Side-chain substitutions in a nanobody directed at a bacterial mRNA interferase

The target was a bacterial mRNA interferase: MNKPNRNPGQSPSPKRGEIYWVNLDPTVGSEIRKTRPCVVVSLTVINERRRTIVVVPLSSAGTPRPPLVIAIPSAGPGRTARIDQIRSVDKARLAKPHGMLDHADLNTVEHALRTVLGL

The starting nanobody, numbered sequentially along its chain, was: QVQLVESGGGMVQPGGSLRLSCAASGFTLRSDASHWVRRAPGKGPEWVSTIGGFSGSTYYADSVKGRFTISRDNAKNTLYLQMNSLKPEDTALYYCAKYVFSDRGTEEPEAYWGQGTQVTVSS

Structure prediction before any mutation:
Amino acid sequence: MNKPNRNPGQSPSPKRGEIYWVNLDPTVGSEIRKTRPCVVVSLTVINERRRTIVVVPLSSAGTPRPPLVIAIPSAGPGRTARIDQIRSVDKARLAKPHGMLDHADLNTVEHALRTVLGL
Amino acid sequence: QVQLVESGGGMVQPGGSLRLSCAASGFTLRSDASHWVRRAPGKGPEWVSTIGGFSGSTYYADSVKGRFTISRDNAKNTLYLQMNSLKPEDTALYYCAKYVFSDRGTEEPEAYWGQGTQVTVSS
């Protein structure tokens, strides 16, 4: 009896727009470090098939400065996304879930990413 | 001052149900994520469930998915864990937790915890 090599119910695959605590260390210089909430920005279907996902770290004390620091009130009061700190992370770096951005905030993050990346 | 007070634990036979409550003060549950964590005898802490703040999205450990339901009453500022189809391996001290959302971060995320409420599942 053949079974899939991976059991989809063993580890949740993060979905685009979800927020997880992520261990960002080690880092160098001005890279955002330590364990903090990050929003998943890579597509859910890609996340299901790869060990790495793409995240944007969040901050609890920042003045919005579009397009680099974007307000995301659905993540909580005063919360912002650090667009220029986008990075690929292995799923092993993910700890507990924290919630999800609403569609408006996710759209704002998407727009800022396109701007910052020149797309 | 953040305070979390758990209640509703007790002894129950396998297959039974319990509902745990966590009364929160010093913050609004809707404003941030809240969690249930359990500690079984001789074991370290195990994440059980999370409910997102504004999103209200719910997440469960594989070991409890389909049996436990996290919910929240925003008017009472109270978090709940409905536990159905209980098993002996669910025996643990159950805590609700709020993790500190820190801009500067620490090496480990810090949390506010309650004192816990004991759940014992045995025949």

The structures and the effects of all substitutions were computed, not measured.

Carrying Val100 to Thr and Arg104 to Trp in CDR3, the nanobody was probably a far weaker binder than the starting design. Val100 had only grazed target Trp21, and Arg104 had no consistent partner. The variant could not be placed reliably on the target, so the contacts did not explain the loss.

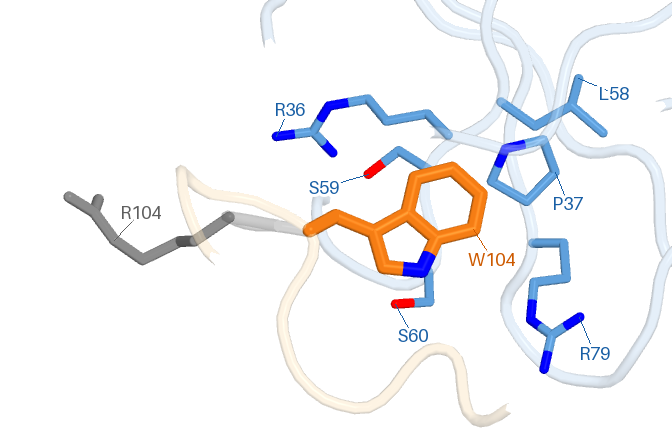
Arg104 to Trp, with the old side chain in gray, the new in orange, and target residues including Arg36, Ser59 and Arg79 in blue. Here and below, any dashes link polar atoms that lie close in one sampled model; some don't hold up in repeat predictions, and the text doesn't count them.

Phe101 to Trp in CDR3 likely made a better binder than the starting design. Phenylalanine had rested against target Pro37, Ser59, Ser60 and Arg79. The larger indole kept these neighbors, reached Trp21 and Leu58, and hydrogen-bonded to His98, suggesting that it filled the site more completely. A backbone bond to target Ser60 disappeared, while one formed between binder Thr106 and target Thr35. Trp101 was carried forward.

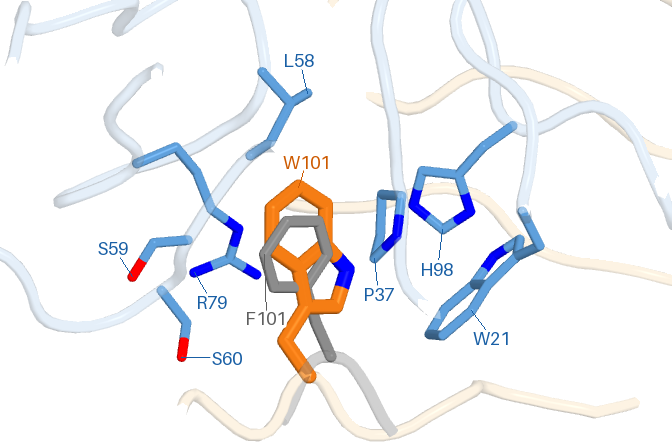
Phe101 to Trp among target residues including Trp21, Pro37, Leu58 and His98.

The binder bearing Glu107 to Thr in CDR3 was predicted to outperform the best design so far. Either side chain merely brushed target Lys34 and Thr35, leaving the gain without an evident structural cause. Thr107 was retained alongside Trp101.

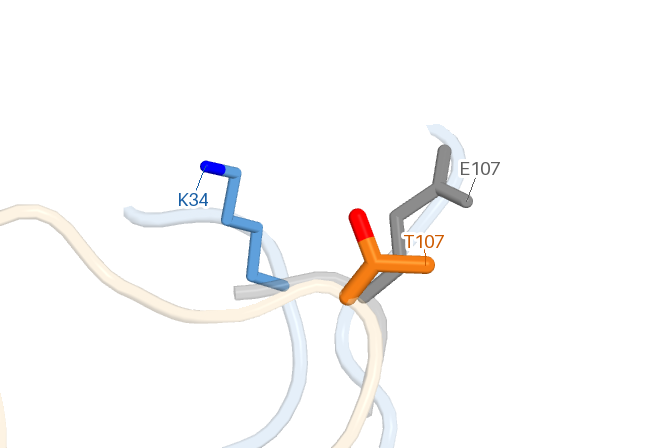
Glu107 to Thr beside target Lys34.

The Gly105 to Glu and Thr106 to Tyr substitutions in CDR3 greatly reduced predicted affinity and were dropped. Gly105 had lain near target Lys34 and Arg36, and Thr106 had bonded to Thr35, backbone to backbone. Bulkier residues may have disturbed this stretch of loop, but no dependable model of the complex emerged.

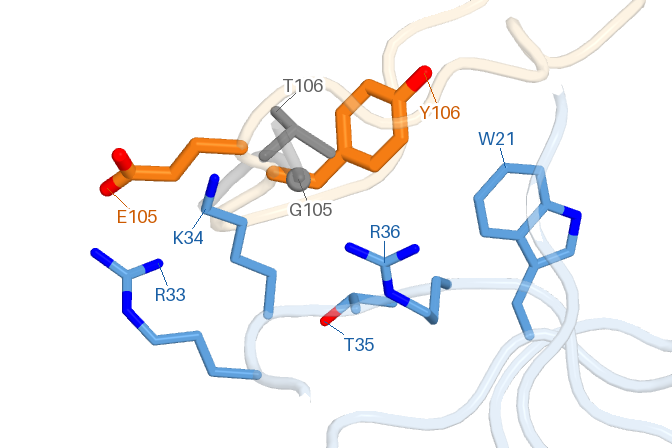
Gly105 to Glu and Thr106 to Tyr, with target Trp21 and Arg33 through Arg36.

In the Trp101 to Asp variant, the modelled interaction was weaker than in the best design so far. Aspartate formed salt bridges with target Arg36 and Arg79 and hydrogen-bonded to Ser60, but its packing extended only to Trp21 and Pro37. Binder Asp103 also lost hydrogen bonds to target Arg36 and Ser60. Complementary charge apparently could not replace the broad surface of the indole.

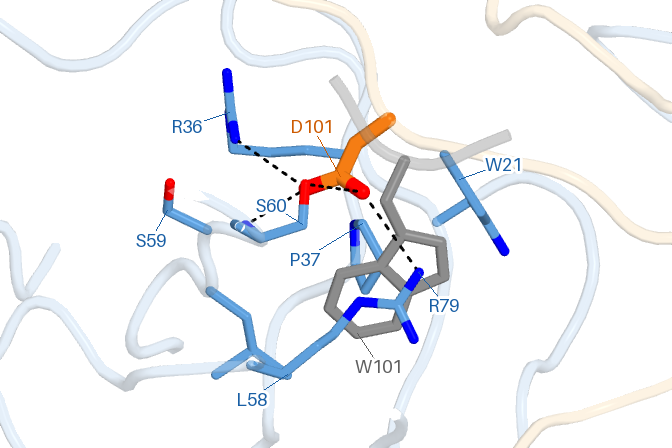
Trp101 to Asp among target residues including Arg36, Ser60 and Arg79.

For Gly105 to Asp with Thr106 to Ser, the prediction was far worse than for the best design so far. Asp105 made only glancing contact with target Arg33 and Lys34, Ser106 lacked the backbone bond to Thr35, and binder His35 left target Lys96. The loop may have needed the small size or backbone freedom of glycine, although this pair alone could not establish that.

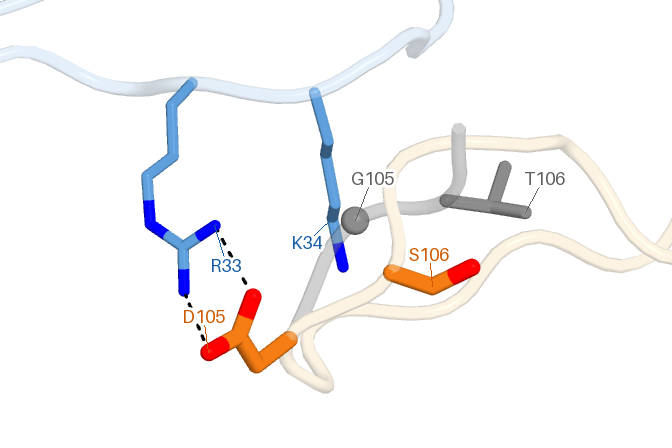
Gly105 to Asp and Thr106 to Ser near target Arg33 and Lys34, with the old binder superimposed on the new pose.

Carrying Ser55 to Glu in CDR2 and Tyr99 to Asn in CDR3, the nanobody probably bound far more weakly than the best design so far. Glu55 largely surrendered the contact serine had made with target Met100. Tyr99 had lain against target Trp21 and Lys96, whereas the shorter asparagine engaged only Trp21, adding a hydrogen bond there. Hydrogen bonds from binder Tyr59 to target Glu18 and from binder Trp101 to target His98 also vanished. Either substitution could have been responsible.

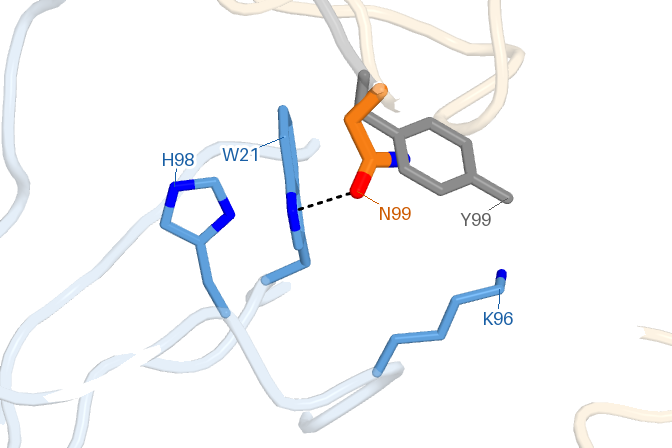
Tyr99 to Asn with target Trp21, Lys96 and His98.

Asp32 to Glu in CDR1, together with Tyr99 to Phe, likely made a much poorer binder than the best design so far. Glu32 kept the salt bridge to target Arg79 but lost the hydrogen bond to His98. Phe99 lay against target Trp21 and Lys96 as tyrosine had, so the contacts revealed no cost of removing the hydroxyl.

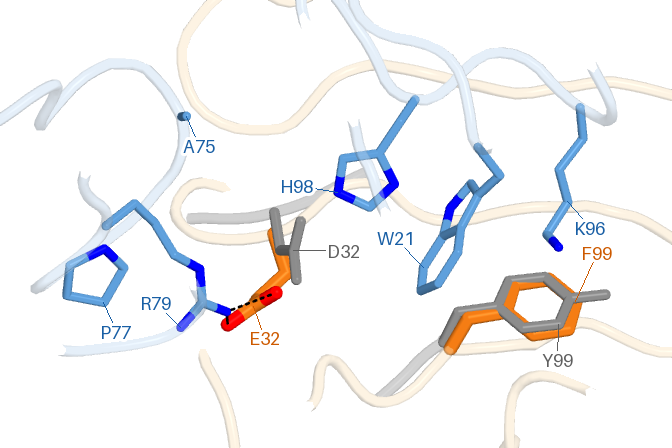
Asp32 to Glu and Tyr99 to Phe, with target residues including Trp21, Arg79, Lys96 and His98.

The binder bearing Tyr99 to Asp was predicted to perform like the best design so far. Aspartate gave up target Lys96 but contacted and hydrogen-bonded to Trp21 and His98. The pose shifted, moving binder Phe54 from target Ser74 to Pro77 and breaking the bond between binder Trp101 and target His98. Gains and losses seemed to balance, and Tyr99 stayed.

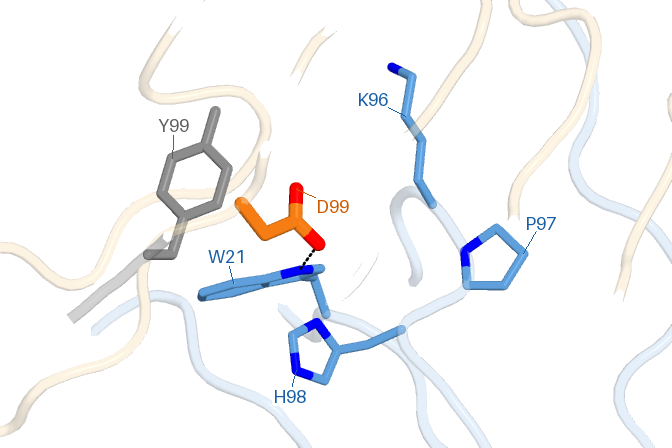
Tyr99 to Asp with target Trp21, Lys96, Pro97 and His98.

The Trp101 to Phe and Arg104 to Lys substitutions reduced predicted affinity relative to the best design so far. Phe101 recovered the backbone bond to target Ser60 but no longer reached Trp21 or His98. Lys104, like arginine, stayed at the margin near target Lys34. The earlier comparison of the two rings made the smaller one the likelier cause, without excluding a contribution from lysine.

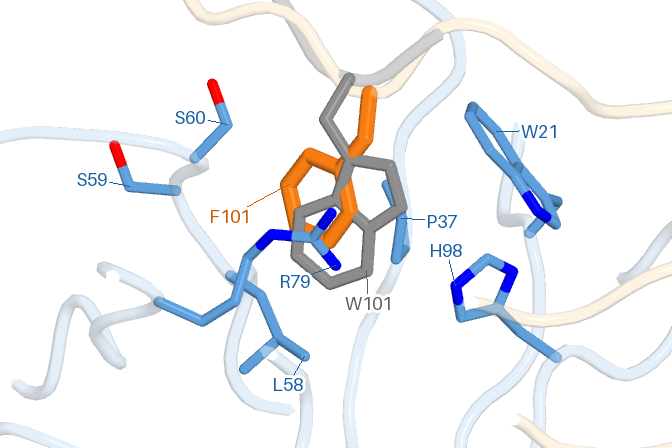
Trp101 to Phe among target residues including Trp21, Pro37, Ser60 and His98.

In the variant with Asp32 to Glu alone, the computed interaction was weakened, and Asp32 was kept. The salt bridge to target Arg79 again survived without the bond to His98, and binder His35 lost contact with target Lys96. The extra methylene probably positioned the carboxylate poorly for serving Arg79 and His98 together. The loss was smaller than when Tyr99 to Phe accompanied it, implying that Phe99 had added to the damage.

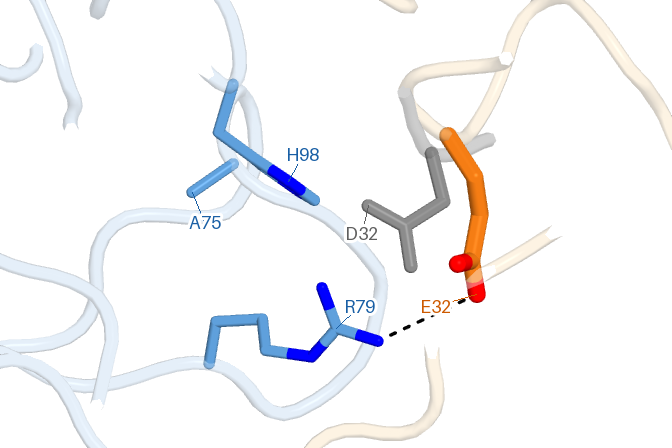
Asp32 to Glu with target Ala75, Arg79 and His98.

For Thr106 to Ser alone, the prediction was essentially no different from the best design so far, and Thr106 remained. Serine only skimmed target Lys34 and Thr35, so the lost backbone bond to Thr35 appeared dispensable. This pointed to Gly105 to Asp, alone or in combination, as the source of the large loss when the two were paired.

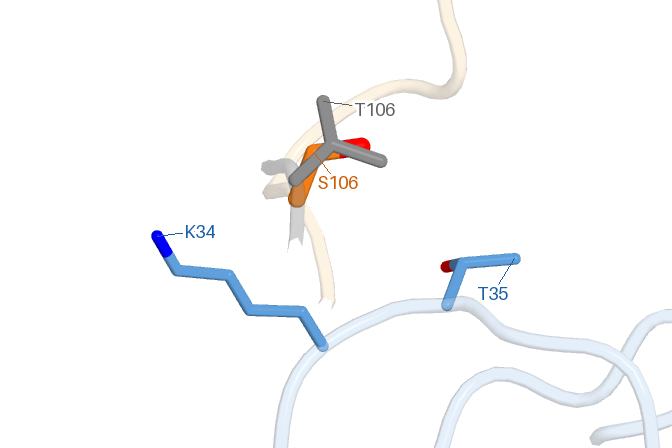
Thr106 to Ser beside target Lys34 and Thr35.

Carrying Asp32 to Tyr, the nanobody was probably a far weaker binder than the best design so far. Its position on the target was too uncertain to interpret. A neutral ring could not reproduce the salt bridge to target Arg79, and it may have been too bulky for a site where even glutamate was unfavorable.

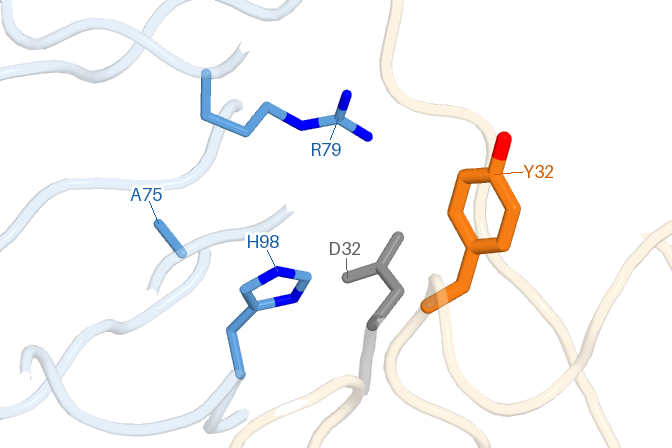
Asp32 to Tyr with target Ala75, Arg79 and His98.

Pro109 to Ala in CDR3 likely left the binder on par with the best design so far, and it was not adopted. Proline had sat against target Trp21 and Thr35, while alanine scarcely reached Thr35. A new hydrogen bond from binder Asp62 to target Ser11 and a salt bridge from binder Asp103 to target Arg36 may have compensated.

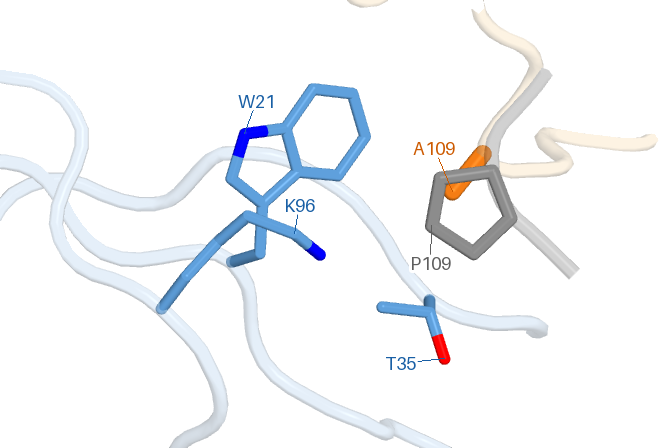
Pro109 to Ala with target Trp21, Thr35 and Lys96.

The binder bearing Tyr59 to His in CDR2 was predicted to underperform the best design so far. Tyrosine had covered target Glu18, Pro97 and Gly99, hydrogen-bonding to Glu18 and the Gly99 backbone. Histidine still touched Glu18 and Pro97 but lost the hydrogen bonds, presumably because it could not reach as far as the phenolic hydroxyl.

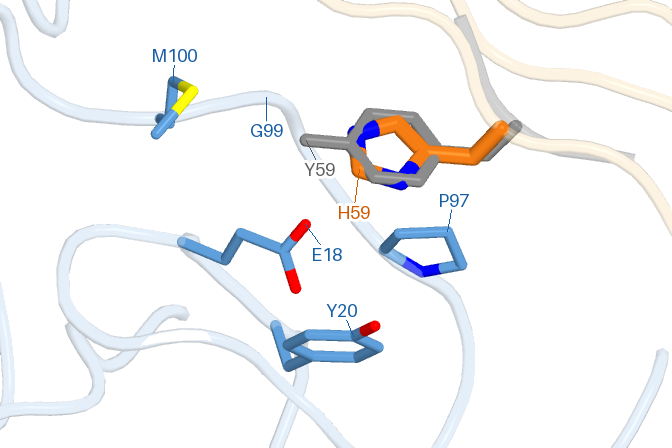
Tyr59 to His with target residues including Glu18, Pro97 and Gly99.

The Ser31 to Asp substitution in CDR1 and Thr50 to Val in CDR2 together enhanced predicted affinity over the best design so far, and both were kept. Asp31 settled against target Pro77, which serine had only approached. Val50, with a methyl in place of a hydroxyl, retained target Pro97 and added His98. Binder His35 also gained packing and a hydrogen bond with His98. A closer fit around that histidine was a plausible explanation, though neither substitution was tested alone.

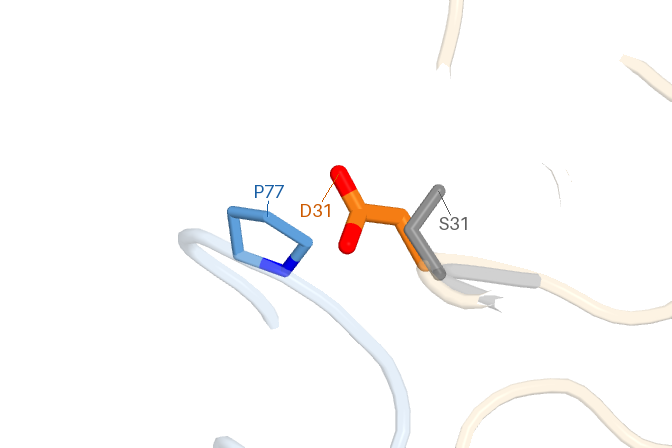
Ser31 to Asp beside target Pro77.

The best design overall combined Asp31, Val50, Trp101 and Thr107, and was predicted to bind far better than the starting nanobody, through a confidently modelled interface: QVQLVESGGGMVQPGGSLRLSCAASGFTLRDDASHWVRRAPGKGPEWVSVIGGFSGSTYYADSVKGRFTISRDNAKNTLYLQMNSLKPEDTALYYCAKYVWSDRGTTEPEAYWGQGTQVTVSS

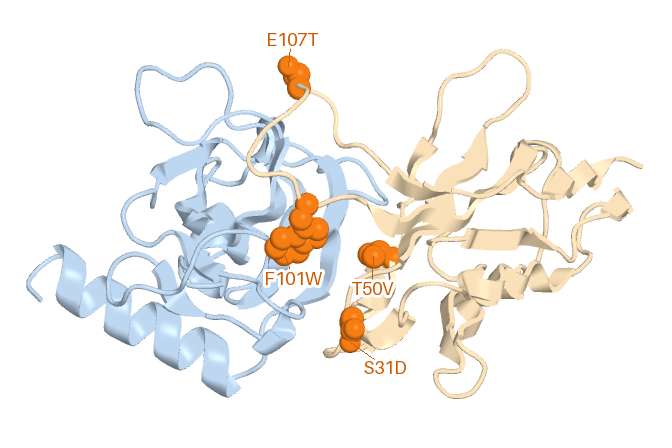
The final complex, with the target in pale blue, the binder in pale orange and the side chains that differ from the start as orange spheres.

The predictions favored a large aromatic side chain at binder position 101, against target Pro37, Leu58 through Ser60 and Arg79, with tryptophan preferred to phenylalanine or aspartate. They favored a short acid at 32, linking target Arg79 and His98, and tyrosine at 59, reaching target Glu18 and Gly99. Asp31 and Val50 were favored as a pair, and Thr107 for reasons the contacts did not reveal. Aspartate at 99, serine at 106 and alanine at 109 were each tolerated. The predictions argued against enlarging residue 32 or shrinking residues 59 and 101. On the less direct evidence of paired substitutions, they also argued against replacing Gly105, placing phenylalanine at 99, and combining Glu55 with Asn99 or Thr100 with Trp104.